Interviewer: How does a nanobody grip a surface where greasy side chains lie beside polar amides and exposed backbone? That is the problem at this site on a phage head-tail joining protein.

The target sequence is: MIILQSLKIKLIAISVTDDDIGNQVPTETATDVWAEETGVRQSEFYNAAIAGLRPERTFIVWANEYNGQTKIEADGVKYKLIRAYNNPSKSEMIELVCEKVTADG

The starting nanobody is: QVQLVESGGGLVQAGGSLRLSCAASRRISSFNMMAWFRQAPGKEREFVAKIIIAFGVTTYGDSVKGRFTISRDNAEYLVYLQMDSLKPEDTAVYYCAATRNTGATNPSGPWQYWGQGTQVTVSS

The predicted pose of the binder on its target:
Amino acid sequence: MIILQSLKIKLIAISVTDDDIGNQVPTETATDVWAEETGVRQSEFYNAAIAGLRPERTFIVWANEYNGQTKIEADGVKYKLIRAYNNPSKSEMIELVCEKVTADG
Amino acid sequence: QVQLVESGGGLVQAGGSLRLSCAASRRISSFNMMAWFRQAPGKEREFVAKIIIAFGVTTYGDSVKGRFTISRDNAEYLVYLQMDSLKPEDTAVYYCAATRNTGATNPSGPWQYWGQGTQVTVSS
């Protein structure tokens, strides 16, 4: 059944490269992947609050497309990954629990 | 320096089980990902399984799904590959790999460190 809405998100890797004159320059590399969005589980809100975290969105992606990125962009907004786990019903899918990236909350 | 050492390989009959271990010279929490690969004679190295260390998320190659399980120990220096329902086509040298990099688009590739491999032979 494919009635759930798909959206495109960016999995963002950060690496450091040298420029032409030897300065180290951080570089973001984005990989576009299709995702399904689901509600943040109530237990995630509770446990994250104890840890001082604010989960906002949860995305479901294919496991073979996830390579450890800890930064995500969706709808032009940047998020950091605070938890990931294999989908309980379908292990080839991964749930990414995300918190909005802000300088100050 | 980072060293990875595989152990647990050997000869096993088809239908049997074997557990491989990968010992790291650093806590595995210092890596982003660890993985197992395998290579049979005359074939290219094949992805078997990976684990995202911080989160414990696992991914498997199609040929081993449901039969192999990657895991890590509580002491955080070992990663395992539990291989069940072994077949002759699983015969290969199995390699442990690790990286601190994220993303497949990293110029050096994701896998920075490799073990020497351990032989697994599955007889029919």

Designer: It has to cover the nonpolar parts while replacing the hydrogen bonds that polar groups lose when water leaves. Every structure and effect here comes from a model predicting and judging the interface, with nothing measured. Mutations are all in the binder, and numbering runs sequentially along each chain, without an antibody scheme.

Interviewer: Take F55P/G103Q. What do the original residues do?

Designer: F55, in CDR2, rests on target L81, R83 and A84, while G103, in CDR3, shares a backbone hydrogen bond with target N67. The mutant ranks far lower than the start, our baseline, and has no reliable pose. Proline may leave that patch uncovered, or glutamine may crowd the backbone contact.

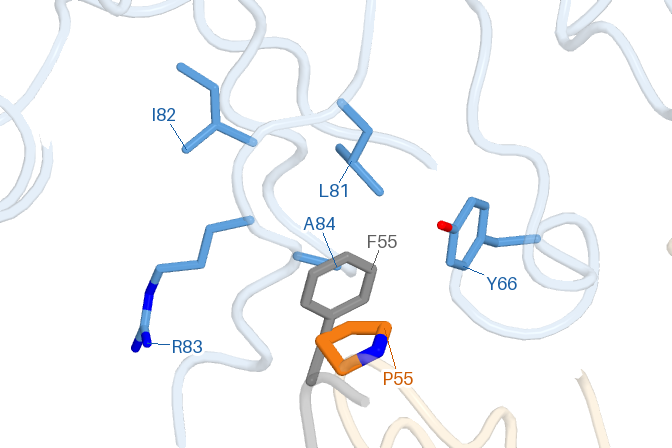
F55P beside target L81, R83 and A84, with the old side chain gray, the new one orange and target residues blue. Each close-up shows one of several predicted models, with close polar atoms joined by dashes; the text goes by what most predictions agree on, which may be fewer bonds.

Interviewer: What about N32Y/I52H?

Designer: N32, in CDR1, touches target G68, and I52, in CDR2, lies against target Y66, N67 and G68. This pair comes out far behind in the prediction, with its placement uncertain. Two rings may be too much so close to the target's backbone.

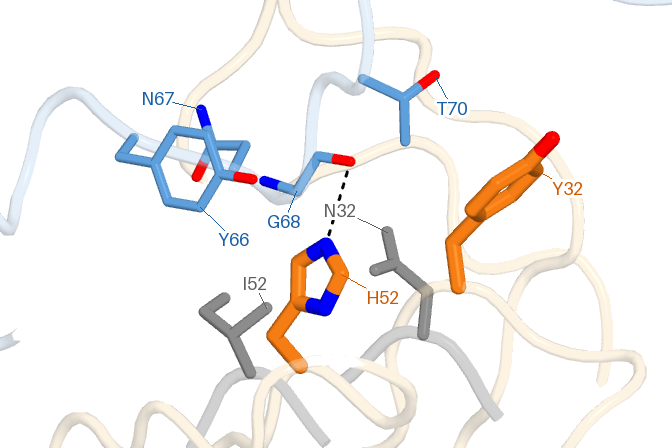
I52H and N32Y near target Y66, N67 and G68.

Interviewer: And I52V/F55I/V57L/T58L, all in CDR2?

Designer: Besides the I52 and F55 contacts, this involves V57, which sits on target A84, Y85 and I94, and T58, which hydrogen-bonds to target N86 through backbone and side chain. It ranks far worse, and no convincing complex emerges. All the replacements are hydrophobic, so greasiness alone seems insufficient.

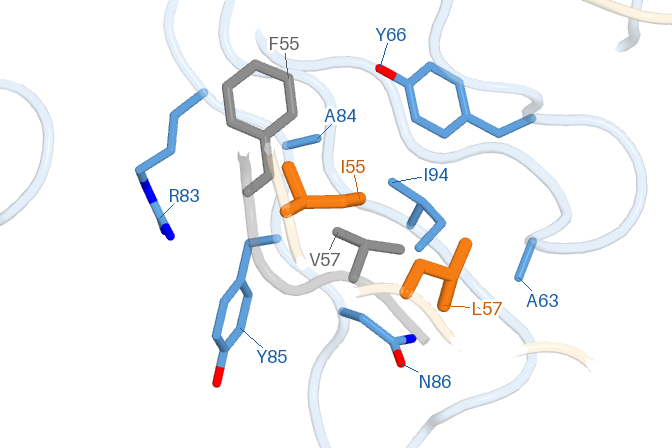
F55I and V57L beside target R83, A84, Y85 and I94.

Interviewer: How does G56N/G103E fare?

Designer: G56, in CDR2, only grazes target N86, and G103 has its backbone bond to target N67. The change is computed to be strongly unfavorable, leaving the pose unresolved. Glycine permits turns that other residues resist, which either loop may need.

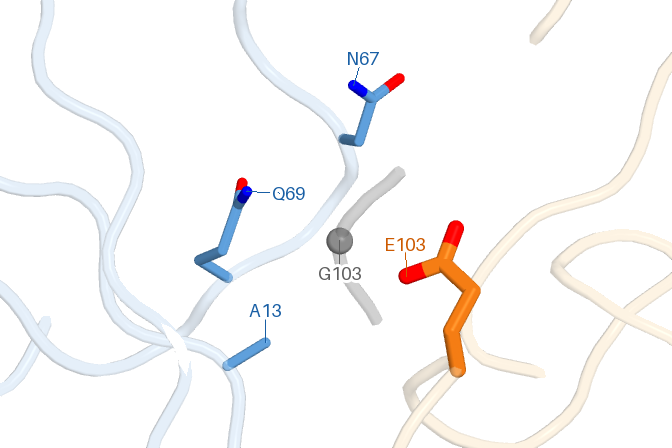
G103E laid onto the baseline pose, near target A13, N67 and Q69.

Interviewer: What happens with N32L/V57H?

Designer: N32 contacts target G68, and V57 covers target A84, Y85 and I94. The mutant ranks much lower and cannot be placed confidently. A polar ring may suit the valine's niche poorly, though losing the binder's amide could also matter.

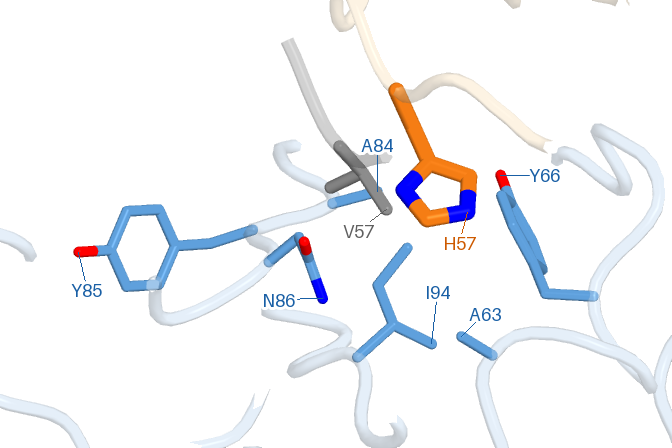
V57H among target A84, Y85 and I94.

Interviewer: Consider V57W/T58E/T59N/G103F.

Designer: V57, T58 and G103 meet the target around Y85, N86 and N67 respectively. T59, in CDR2, touches target A63 and N64 and hydrogen-bonds to the A63 backbone. The prediction puts this mutant far behind, without a dependable pose. Large aromatics replacing small residues could hold the surfaces apart.

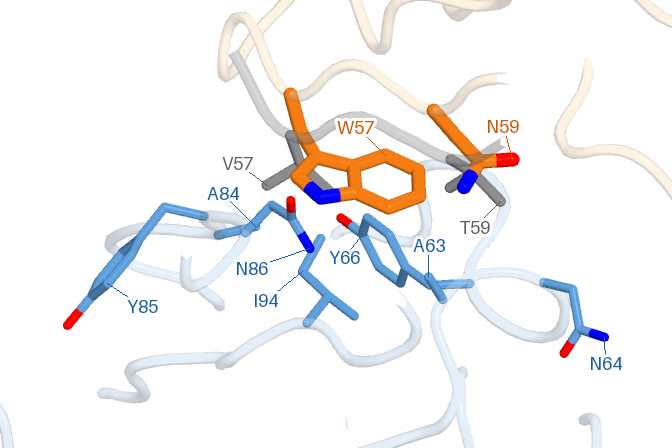
V57W and T59N near target A63, N64, Y85 and I94.

Interviewer: And G56P/T59E?

Designer: G56 brushes target N86, while T59 engages target A63 and N64. This ranks much worse, with no trustworthy contacts to inspect. Proline might distort CDR2, and glutamate might bring an unpaired charge into the interface.

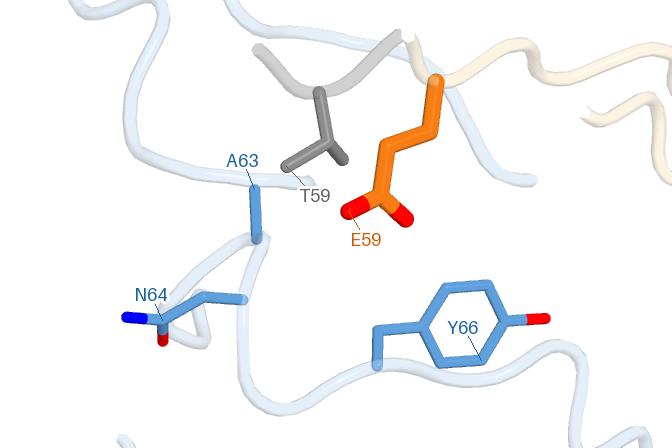
T59E beside target A63, N64 and Y66.

Interviewer: What does N32Y/M33Y/F55R/A104Y do?

Designer: In CDR1, N32 and M33 lean on target G68 and N67 respectively. F55 covers the patch around target L81, and A104, in CDR3, skims target N67. The set is computed to be very unfavorable, and its docking is uncertain. Arginine near target R83 could be repelled, or the tyrosines may not fit.

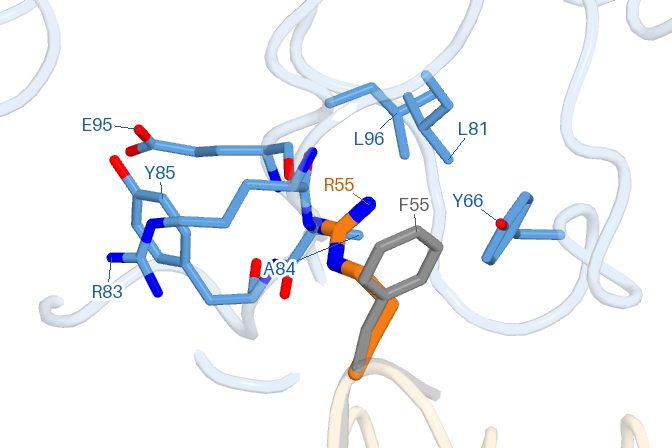
F55R laid onto the baseline pose, near target L81, R83 and A84.

Interviewer: How about F55L/T59W?

Designer: F55 lies on target L81, R83 and A84, and T59 on target A63 and N64. The mutant ranks far lower, with no clear binding arrangement. Leucine lacks the ring's broad face, and tryptophan needs much more room than threonine; either could be responsible.

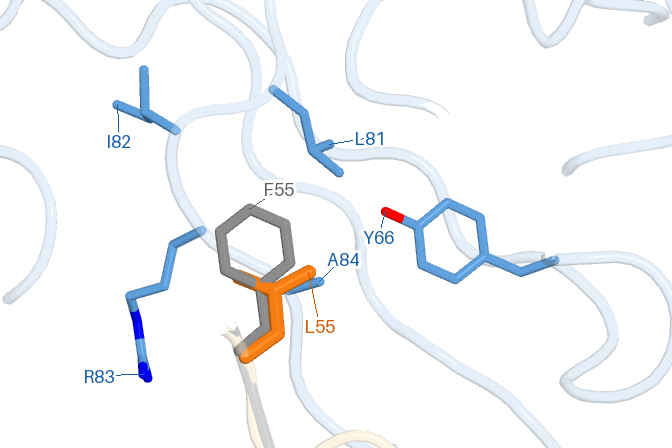
F55L laid onto the baseline pose, beside target L81, I82, R83 and A84.

Interviewer: What about I52V/R100K?

Designer: I52 touches target Y66, N67 and G68, while R100, in CDR3, has no consistent partner. This ranks higher and becomes the baseline. V52 keeps target Y66 and G68 but releases N67, and K100 makes no lasting contact. A shorter side chain may ease the fit, though the contacts don't establish why the pair helps. I52V also appears in the earlier all-CDR2 mutant, which suggests its companions cause that loss.

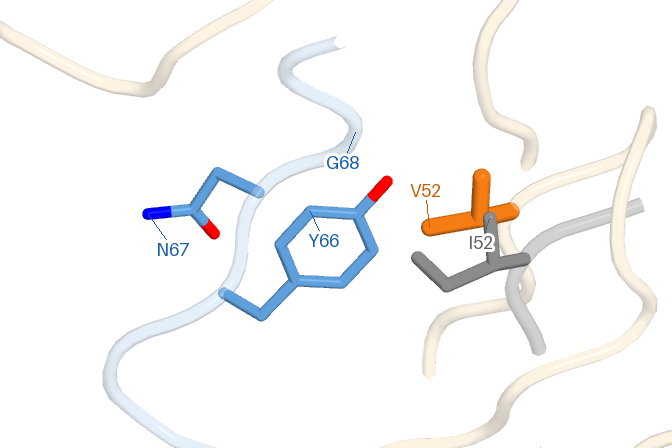
I52V against target Y66, N67 and G68.

Interviewer: On that baseline, what does V57I/T59S do?

Designer: Here V57 contacts target Y66, A84, Y85 and I94, and T59 still bonds to the target A63 backbone. The mutant comes out far behind. I57 adds a contact with target N86, but S59 loses the hydrogen bond, and binder G103 loses its bond to target N67. Even these conservative changes may shift how the nanobody sits.

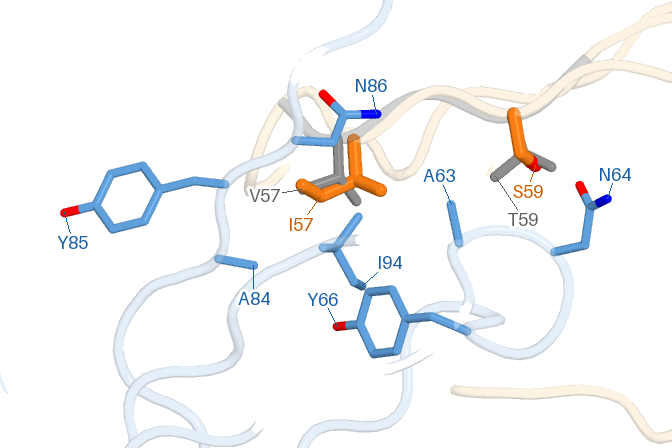
V57I and T59S near target A63, N64, Y85 and N86.

Interviewer: And M33I/K50Y/V57I/N101G?

Designer: M33 touches target N67, and K50, in CDR2, hydrogen-bonds to it and the target Y66 backbone. V57 fills its niche, while N101, in CDR3, rests on target S15. This ranks far worse. Y50 and I57 preserve their predecessors' contacts, but I33 and G101 hardly reach the target. Binder N32 gains a bond to target G68, yet binder T58 and T59 lose bonds and V52 leaves target Y66. CDR2 plausibly becomes poorly seated.

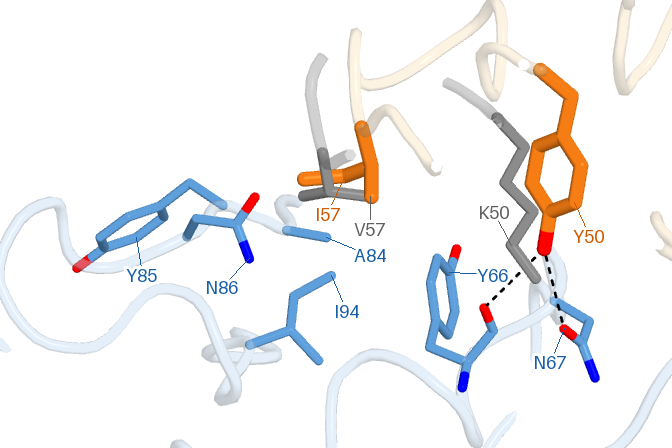
V57I and K50Y beside target Y66, N67, Y85 and I94.

Interviewer: How does A54E/T105N fare?

Designer: A54, in CDR2, has no regular contact, and T105, in CDR3, just brushes target T29. The pair comes out ahead in the prediction and is carried forward. E54 remains unengaged, while N105 hydrogen-bonds to target N64. Binder N32 gains a bond to the target G68 backbone, although binder T59 and T102 lose bonds to target A63 and I14, and nearby packing shifts. The new amide partnership may help, but its contribution isn't isolated.

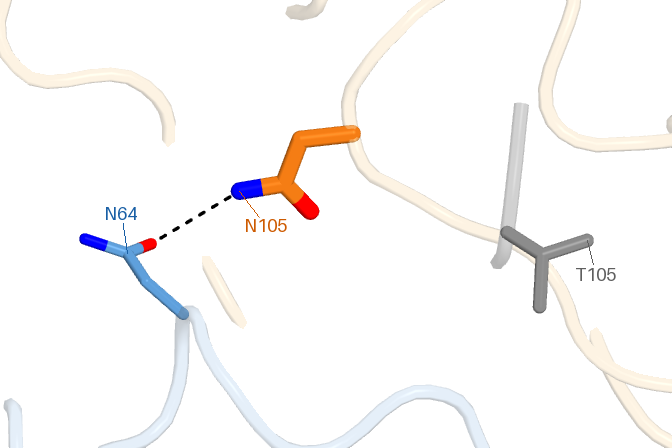
T105N beside target N64, with the old binder laid onto the new pose.

Interviewer: What happens with F55D/T59I?

Designer: F55 now spans target L81 through A84, and T59 simply touches target A63. The result ranks much lower. I59 keeps that contact, but D55 only grazes target L81 and A84. A short, charged side chain is probably a poor cover for this largely nonpolar patch, though isoleucine may contribute to the loss.

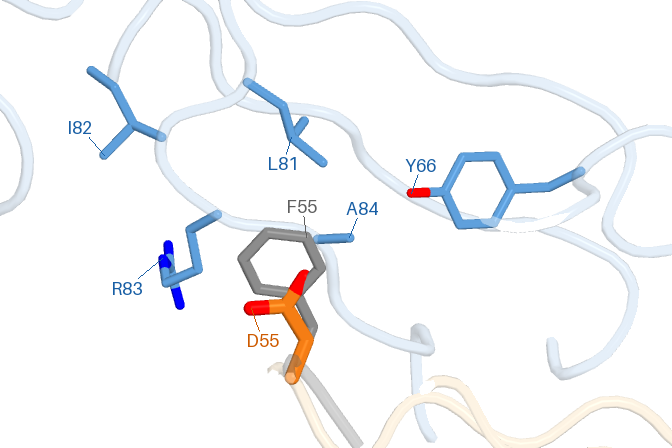
F55D near target L81, I82, R83 and A84.

Interviewer: And F55Y/V57F?

Designer: F55 covers that same stretch, next to V57 on target A84, Y85 and I94. These mutations are computed to be highly unfavorable, and the pose is undetermined. The neighboring sites may lack room for an added hydroxyl and another ring.

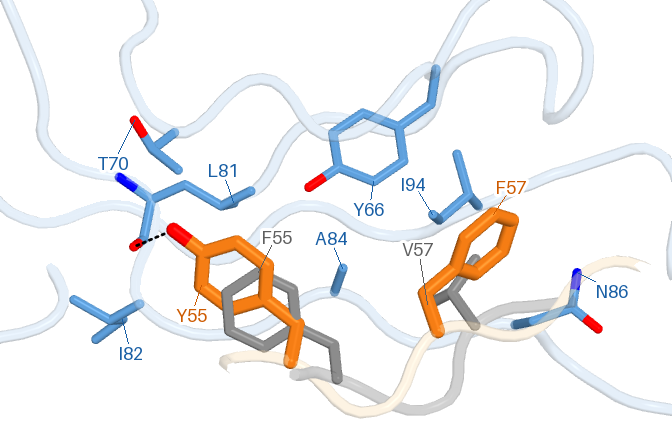
F55Y and V57F among target Y66, L81, A84 and I94.

Interviewer: What about M33Q/T58F/P107S/G109S?

Designer: M33 lies against target N67 and G68, and T58 hydrogen-bonds to target N86. P107 and G109, in CDR3, have no stable contacts. This ranks better and becomes the baseline. Q33 retains the packing and adds a bond to the target N67 backbone. F58 keeps its backbone bond to target N86 and trades the side-chain bond for packing, while the serines stay unengaged.

Binder framework residue K65 gains a salt bridge with target E92, and binder N32 and V52 settle against target G68. Meanwhile binder K50, T59 and T102 let go of target Y66, A63 and A13 respectively. The added polar contacts may outweigh those losses, but no single mutation can take the credit.

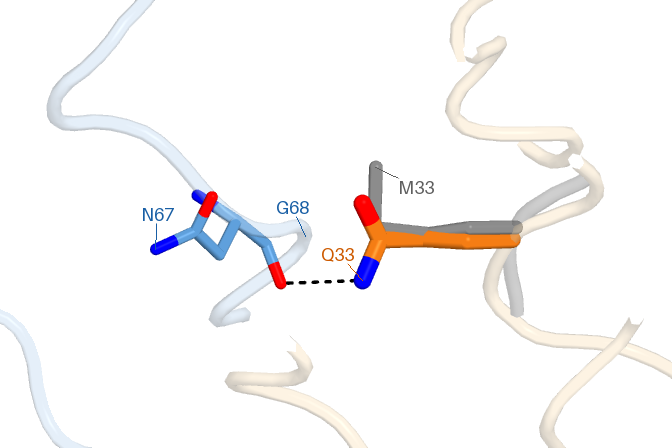
M33Q beside target N67 and G68.

Interviewer: Which design ranks highest overall?

Designer: The one carrying M33Q/I52V/A54E/T58F/R100K/T105N/P107S/G109S. It ranks far above the start and has a confidently predicted interface, although whether it really binds is unknown.

Its sequence is: QVQLVESGGGLVQAGGSLRLSCAASRRISSFNQMAWFRQAPGKEREFVAKIVIEFGVFTYGDSVKGRFTISRDNAEYLVYLQMDSLKPEDTAVYYCAATKNTGANNSSSPWQYWGQGTQVTVSS

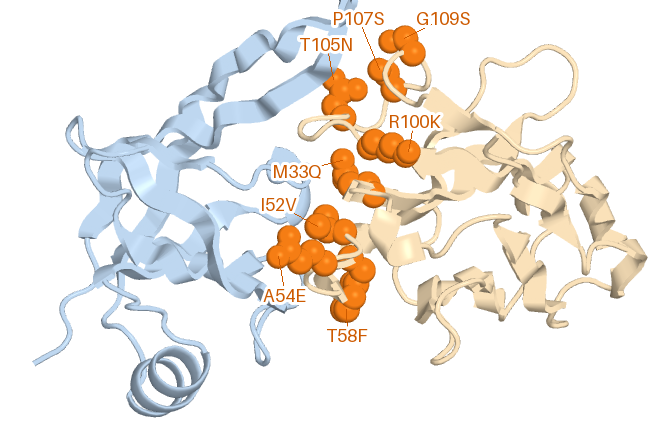
The whole final complex, with the target pale blue, the binder pale orange and side chains that differ from the start as orange spheres.

Interviewer: So what does this target want from a binder?

Designer: The predictions favor closely fitted hydrophobic side chains in CDR2: F55 across target L81 through A84, V57 on target A84, Y85 and I94, and V52 against target Y66 and G68. Binder position 58 bonds through its backbone to target N86 and can accommodate a ring.

Around these, they favor hydrogen bonding, much of it to target backbone. Binder amides N32, Q33 and N101 reach the backbone of target G68, N67 and V16 respectively. The small binder residues T102 and G103 pair backbone to backbone with target I14 and N67, while binder lysines K50 and K65 meet target N67 and E92.

Every mutant altering binder N32, F55, G56, V57, T59 or G103 ranks far lower, although T59 has no steady contact in the final design. Since mutations always come in groups, these cautions are inferences. The predictions favor keeping those glycines and the threonine, and avoiding charge or a lost ring at position 55 and extra bulk at position 57.